# A nanobody against a PTS EIIB domain

Look first at an isoleucine on a helix, where the CDR loops of our starting nanobody converge. It belongs to our target, a PTS EIIB type-4 domain-containing protein from the Terrabacteria group. Every structure and outcome here is a computed prediction, untested by experiment.

The target: MGITVLRCDDRLIHGQCIVKVLNDYKIDYIILVDAFTASNPVMSNIYKMSVPPNVHLDVASAQSAIALIEQAEESSERTLVLVKDPIIALKLQKNCTVLPKALNIGPMSNRKGTKKATYFSYLLDSEAAACEELHAMGIRVYFQQVPGEKEMEWKEAF

The starting nanobody: DVQLVESGGGLVQPGGSLRLSCAASGFTFRILGEGWFRQAPGKEREFIGSIHVANGSTFYAVSEKGRFTISRDNSKNTLYLQMNSLRPEDTAVYYCAAVTEIGGILYPYWGQGTLVTVSS

A model of the two together, with the target as the first chain:
């Protein structure tokens, strides 16, 4: 089964989209990659307690996530790798060859300095640069808020 | 914003006990979790344990040796740390931390700390 999807959503598992993502992809396991969250046990424990009973979740830094991703690729579980932004996704794709050659960009909030990419996703210049580098590496970067909705390719949005 | 105020620190003899409090004010319905940390002189901040507000589940750092207990009074928005069998090595500034949620995004908050000194 292995890694089903690499997804970017800056609300991680507390946004509106996660239930549909988990159900439609039949996710058993989440690897949440965020160094700040991994270093904050109060936040990590909240995330672990917030998943549905049939799903388990690990929080990791980009470095510690590599072993988890490699183990998950070999497992019978269906795994979501979840990141807050495409900069983290770029780090993962550079250092982990078993990931799908795709990045789904879900909701990204409107923050100071962002530019609108789609109606649900806003990117900083640094985040857009990471997406462009991913694209140049042959990684499919596409915007999709939830499974079943139209996919918009990176080159169409930017 | 959430404001966190620690109290109950002070001087205590080895083997003694202290109960620390952390009173939270502000947007109380948005606190998802709270925890205790400490920082001894010259050392990095150390996690002690945490509590999930809605269900009361607690989690303690491996280094905690059963001497500390975390509890919360949700009606008073107050987090507690009961410390027993205190040792000189427990001398530190103790901080409470909270995590809130706004629009699906989690935000950490810290108190200013309360000093605990364990000495003869």
């Amino acid at each position: 089964m292995g890694i089903t999807v690499l997804r970017c959503d800056d609300r991680l598992i507390h946004g509106q989209c996660i239930v549909k993502v988990l159900n439609d992809y039949k996710i058993d396991y989440i690897i949440l990659v965020d160094a700040f969250t991994a270093s904050n046990p109060v936040m990590s424990n909240i995330y672990k307690m917030s998943v549905p009973p049939n799903v388990h979740l690990d929080v990791a830094s980009a470095q510690s996530a590599i072993a988890l991703i490699e183990q998950a690729e070999e497992s019978s579980e269906r795994t979501l790798v979840l990141v807050k932004d495409p900069i983290i996704a770029l780090k993962l794709q550079k250092n982990c060859t078993v990931l799908p050659k795709a990045l789904n960009i879900g909701p990204m909030s409107n923050r100071k300095g962002t530019k609108k990419a789609t109606y649900f996703s806003y990117l900083l210049d640094s985040e857009a640069a990471a997406c462009e580098e991913l694209h140049a590496m042959g990684i499919r970067v596409y915007f999709q808020q939830v499974p079943g909705e139209k996919e918009m390719e990176w080159k169409e949005a930017f | 914003d959430v404001q966190l105020v620690e109290s109950g620190g002070g001087l205590v003899q080895p083997g003694g006990s202290l109960r620390l409090s952390c009173a939270a004010s502000g947007f109380t319905f948005r606190i998802l979790g709270e925890g205790w940390f400490r920082q001894a002189p010259g050392k990095e901040r150390e996690f002690i344990g945490s509590i999930h507000v809605a269900n009361g589940s607690t989690f303690y750092a491996v280094s905690e040796k059963g001497r500390f207990t975390i509890s919360r009074d949700n009606s008073k928005n107050t987090l507690y740390l009961q410390m027993n069998s205190l040792r000189p090595e427990d001398t530190a500034v103790y901080y409470c931390a909270a995590v809130t949620e706004i629009g699906g995004i989690l935000y950490p908050y810290w108190g200013q700390g309360t000093l605990v000194t364990v000495s003869s």

Numbering runs sequentially along each chain, without an antibody scheme. Each mutant makes changes to the best nanobody so far, which we call the template.

## 1. Positions 55 and 103

We change N to S at position 55 and G to D at position 103, and the predicted hold tightens. Position 55, in CDR2, still grazes target M49, and position 103, in CDR3, keeps its backbone hydrogen bond to target R11. An acid may suit that arginine, but this mutant cannot separate the changes. Both enter the template.

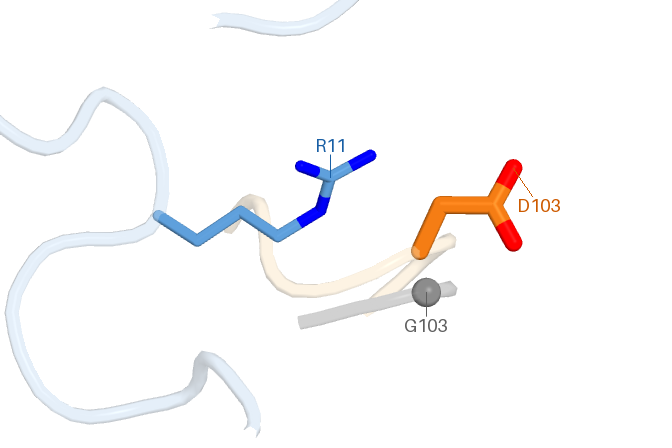
G to D at position 103 beside target R11, with the old side chain gray, the new orange and the target blue. Only one of the repeated predictions is pictured each time, with dashes for its possible hydrogen bonds; the text follows the consensus of the predictions, so the two can differ.

## 2. Position 34

Between the template and a mutant with E to M at position 34, neither is the better predicted binder. Either CDR1 residue only brushes target V42, so the charge seems to matter little. The template stays.

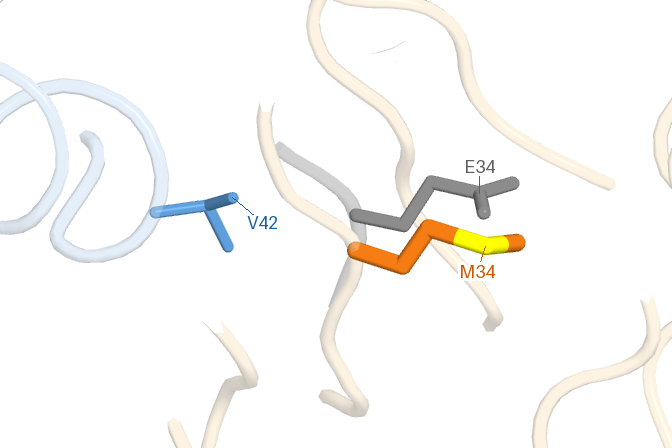
E to M at position 34, with target V42.

## 3. Positions 33 and 104

With G to A at position 33 and G to R at position 104, the mutant is predicted to bind far worse. G33 lay lightly against target V42 and I46, and G104 against target R11 and H14. Now no reliable pose emerges, so crowding or repulsion from R11 is only a guess.

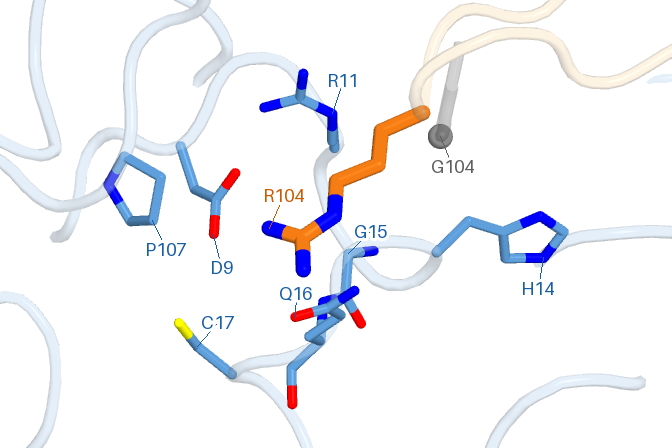
G to R at position 104, laid onto the template's pose near target R11 and H14.

## 4. Positions 32 and 33

Take L to F at position 32 and G to L at position 33: modelled binding is far weaker. In the template, L32 rests on target I46, with G33 alongside. The mutant cannot be placed with confidence, perhaps because CDR1 lacks room for the added bulk.

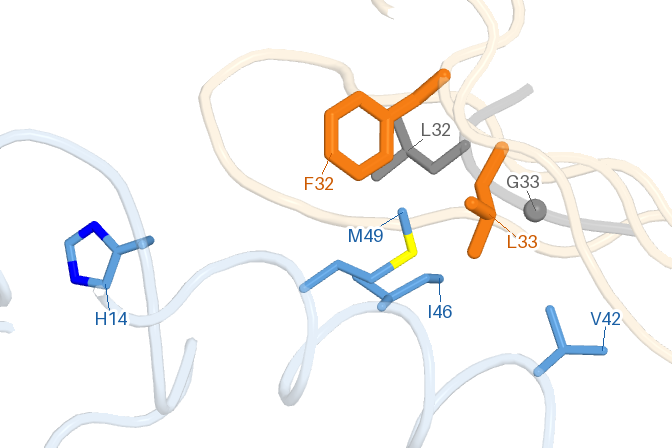
L to F at position 32 and G to L at position 33, with target V42 and I46.

## 5. Position 107

Y to Q at position 107 roughly matches the template in prediction. Neither CDR3 residue contacts the target steadily. The binder's E101 gains packing and a hydrogen bond with target H14, without evident benefit, so we keep the tyrosine.

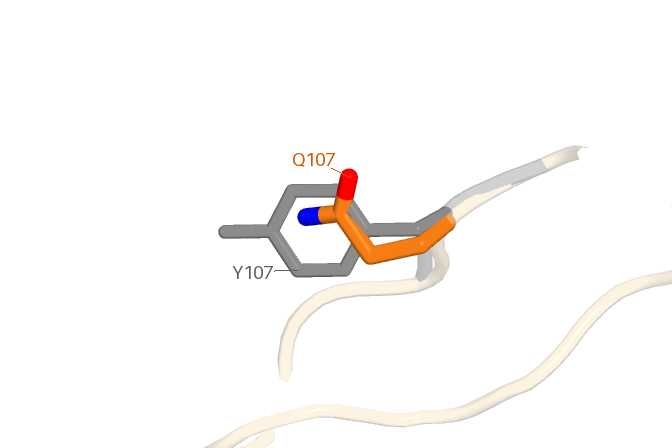
Y to Q at position 107, with no target residue close enough to draw.

## 6. Position 100

Change T to V at position 100, and the predicted hold is neither tighter nor looser. A hydroxyl becomes a methyl at a CDR3 position with no lasting target contact either way. Threonine stays.

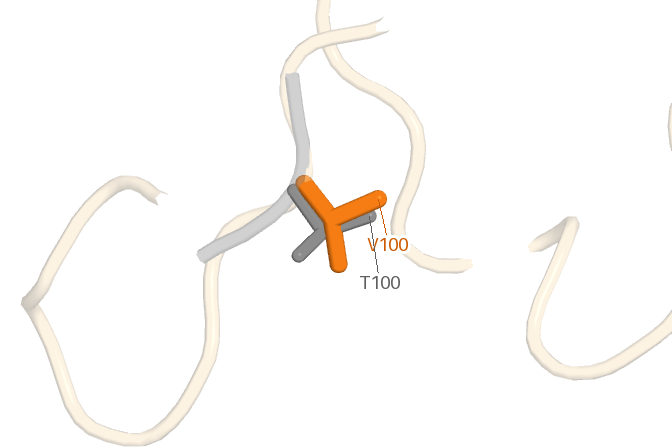
T to V at position 100, with no target residue in range.

## 7. Positions 104 and 108

Set G to T at position 104 and P to S at position 108 against the template, and the template is the better predicted binder. T104 gains a hydrogen bond to target R11, but D103 loses its own. Where proline packed against target F36 and M43, serine merely skims them and N40. Either loss in CDR3 could be responsible.

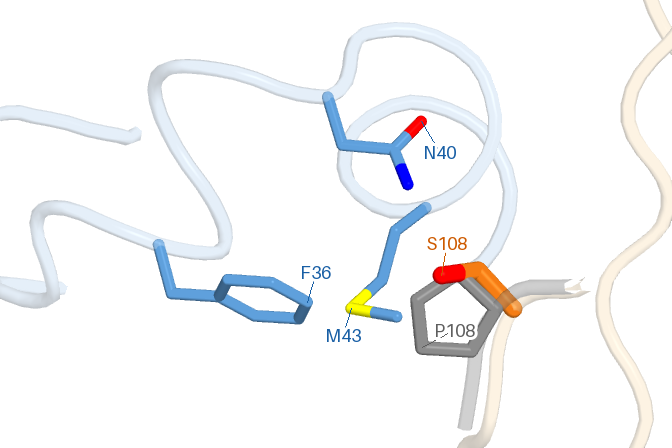
P to S at position 108, with target F36, N40 and M43.

## 8. Positions 33 and 105

With G to A at position 33 and I to R at position 105, the mutant is expected to bind worse. A33 now packs against target I46, which suggests alanine alone did not undo mutant 3.

In CDR3, I105 only grazed target D10, R11 and S109, whereas arginine makes a salt bridge to D10 and a hydrogen bond to S109. But it also nears the target's positive R111, and the binder's S50 loses its hydrogen bond to target N45. Those costs may outweigh the gains.

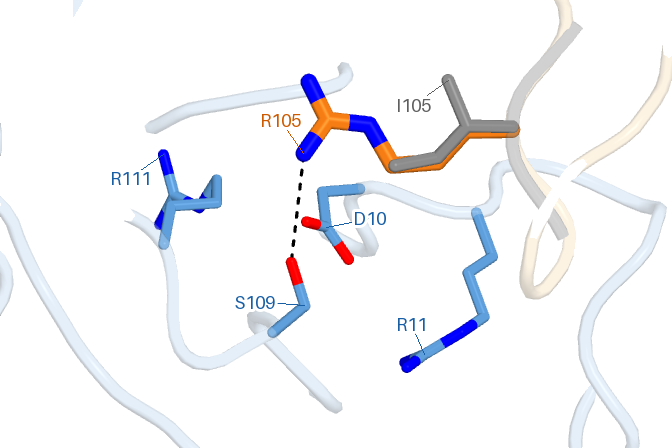
I to R at position 105, with target D10, R11, S109 and R111.

## 9. Positions 34 and 57

After E to T at position 34 and S to T at position 57, computed binding is about as strong as before. Position 34 still brushes target V42, and position 57, in CDR2, lies against target M49 with or without the extra methyl. We keep neither change.

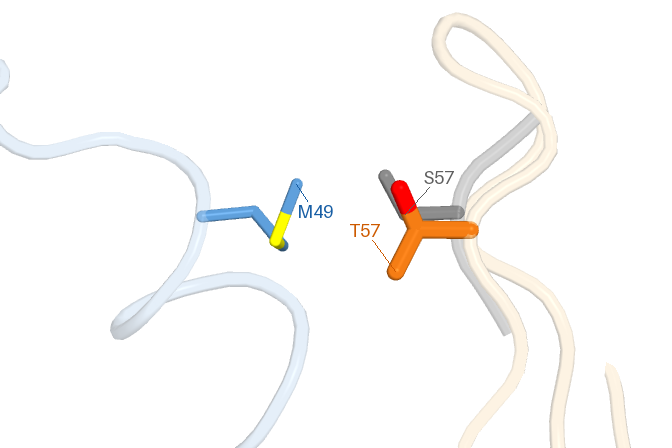
S to T at position 57, with target M49.

## 10. Positions 103 and 106

D to V at position 103, together with L to V at position 106, falls far below the template in prediction. D103 had bonded to target R11, and L106 had nestled among target H14, M43, I46 and Y47. The mutant has no trustworthy pose; the lost charge, the shorter side chain at 106, or both could be why.

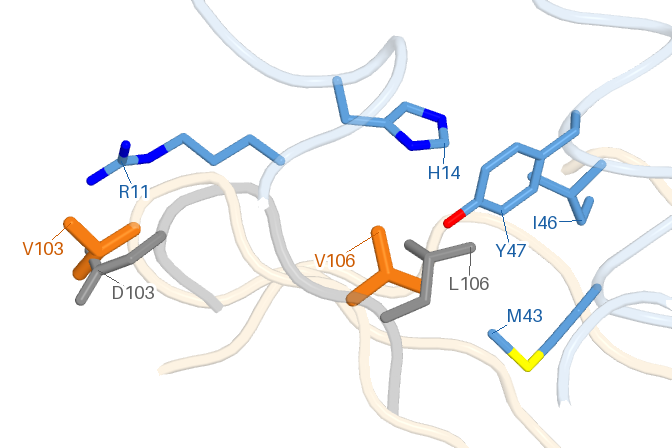
D to V at position 103 and L to V at position 106, with target R11, H14, M43, I46 and Y47.

## 11. Position 103

Now we change D to G at position 103 alone, and the predicted hold is far looser. The backbone hydrogen bond to target R11 survives, so the aspartate side chain adds something more, perhaps charge attraction or a less floppy loop. This points to D103 as a source of the gain in mutant 1.

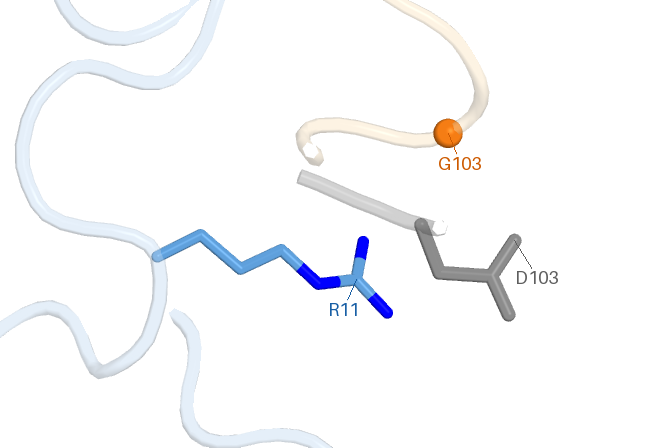
D to G at position 103, with target R11.

## 12. Positions 55 and 103

Compare S to T at position 55 plus D to N at position 103 with the template, and the template is the better predicted binder. The light touch on target M49 and the backbone bond to target R11 both persist. Asparagine resembles aspartate without the charge, which fits an electrostatic explanation, though T55 may contribute.

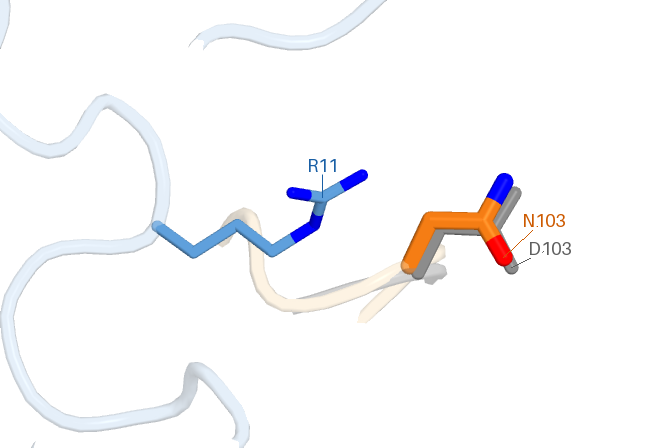
D to N at position 103, with target R11.

## 13. Positions 52 and 57

With H to G at position 52 and S to K at position 57, the mutant is predicted to bind far worse. H52 covered target I46 and M49, and S57 also met M49. No dependable pose remains. Glycine may leave a gap, and a long, charged lysine may suit this greasy patch poorly.

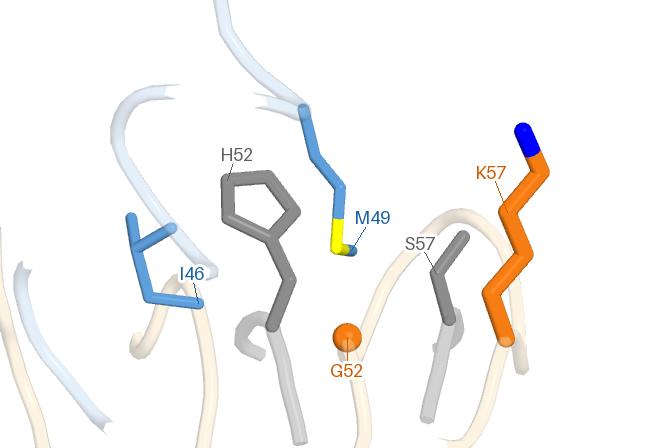
H to G at position 52 and S to K at position 57, with target I46 and M49.

## 14. Position 105

Take I to H at position 105: modelled binding is stronger. Isoleucine hardly reached target D10, R11 and S109, while histidine packs against D10 and R11. A flat, polar ring plausibly suits this charged loop without bringing arginine's full positive charge. H105 joins the template.

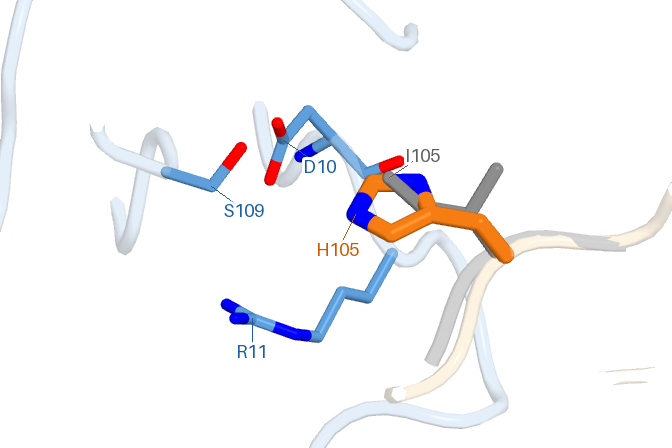
I to H at position 105, with target D10, R11 and S109.

## 15. Position 105

H to S at position 105 underperforms the new template by a wide predicted margin. Packing against target D10 and R11 dwindles to a faint touch on R11. Polarity alone seems insufficient without the size to fill the space.

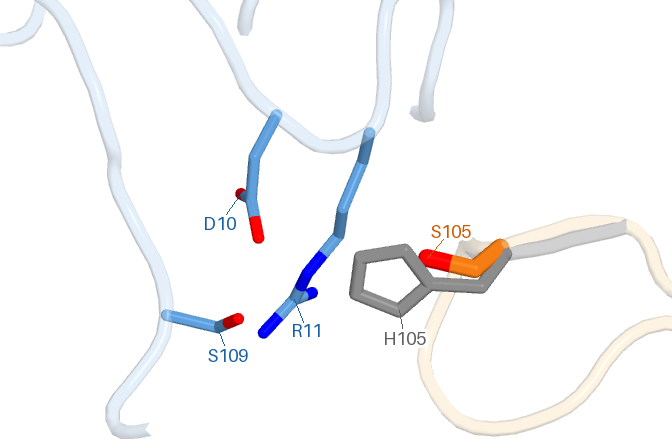
H to S at position 105, with target D10, R11 and S109.

## 16. Position 100

We try T to V at position 100 on this template too, and the predicted hold is about the same. Neither residue engages the target steadily. The binder's L106 loses its packing with target M43, at no clear cost. The template stands.

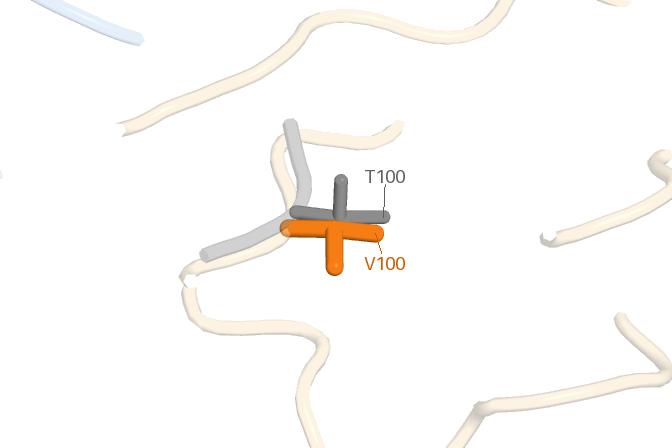
T to V at position 100, with no target residue near enough to show.

## 17. Position 106

Between L to F at position 106 and the template, the template is by far the better predicted binder. Leucine fitted against target H14, M43, I46 and Y47; phenylalanine keeps only M43. The pose shifts, the binder's L32 and V99 lose their packing with target I46, and D103 loses its bond to target R11. The ring is probably too bulky here.

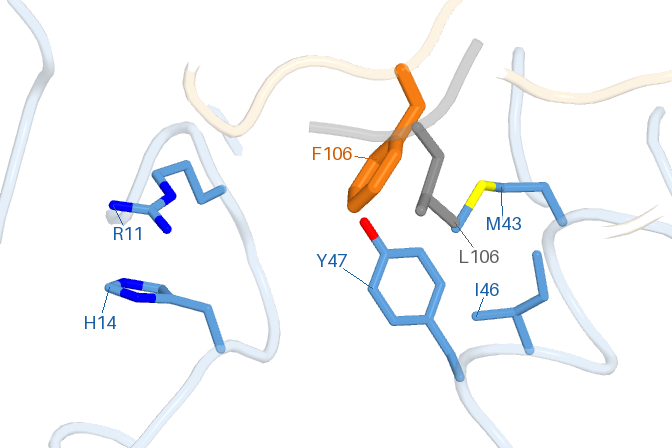
L to F at position 106, with target R11, H14, M43, I46 and Y47.

## What this target wants

The best design overall is mutant 14, predicted to bind far better than the start and with a confidently modelled interface. It carries N to S at position 55, G to D at position 103 and I to H at position 105.

Its sequence: DVQLVESGGGLVQPGGSLRLSCAASGFTFRILGEGWFRQAPGKEREFIGSIHVASGSTFYAVSEKGRFTISRDNSKNTLYLQMNSLRPEDTAVYYCAAVTEIDGHLYPYWGQGTLVTVSS

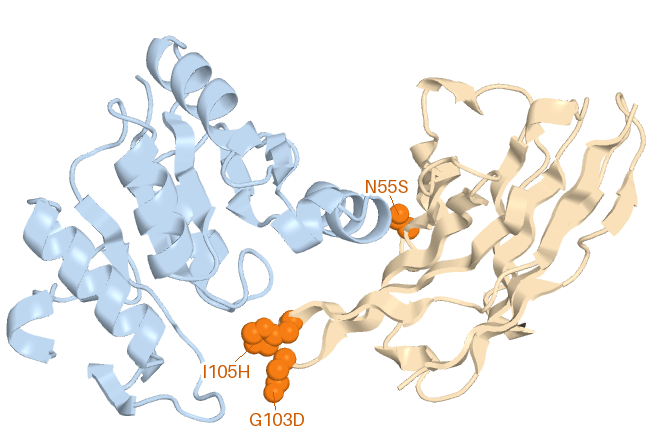
The final complex, with the target pale blue, the binder pale orange and side chains that differ from the start as orange spheres.

The predictions favor a close, largely hydrophobic fit over the target's helical surface. The binder's L32, V99 and L106 gather around target I46, and P108 covers target F36 and M43. Framework F37 and F47 meet target P41. In CDR2, H52, S57 and F59 lie against target M49, and S50 hydrogen bonds to target N45. Several of these positions are never varied, so their roles rest on modelled contacts alone.

At the target's charged loop, the predictions favor aspartate at binder position 103, beside target R11, and histidine at 105, against target D10 and R11. Binder positions 34, 100 and 107 tolerate the changes tried but gain nothing.

They argue against losing the acid at 103, shrinking 105 to serine or enlarging 106 to phenylalanine. More tentatively, since these changes come in pairs, they discourage bulk at 32, 33 and 104, arginine at 105, lysine at 57, and giving up H52 or P108.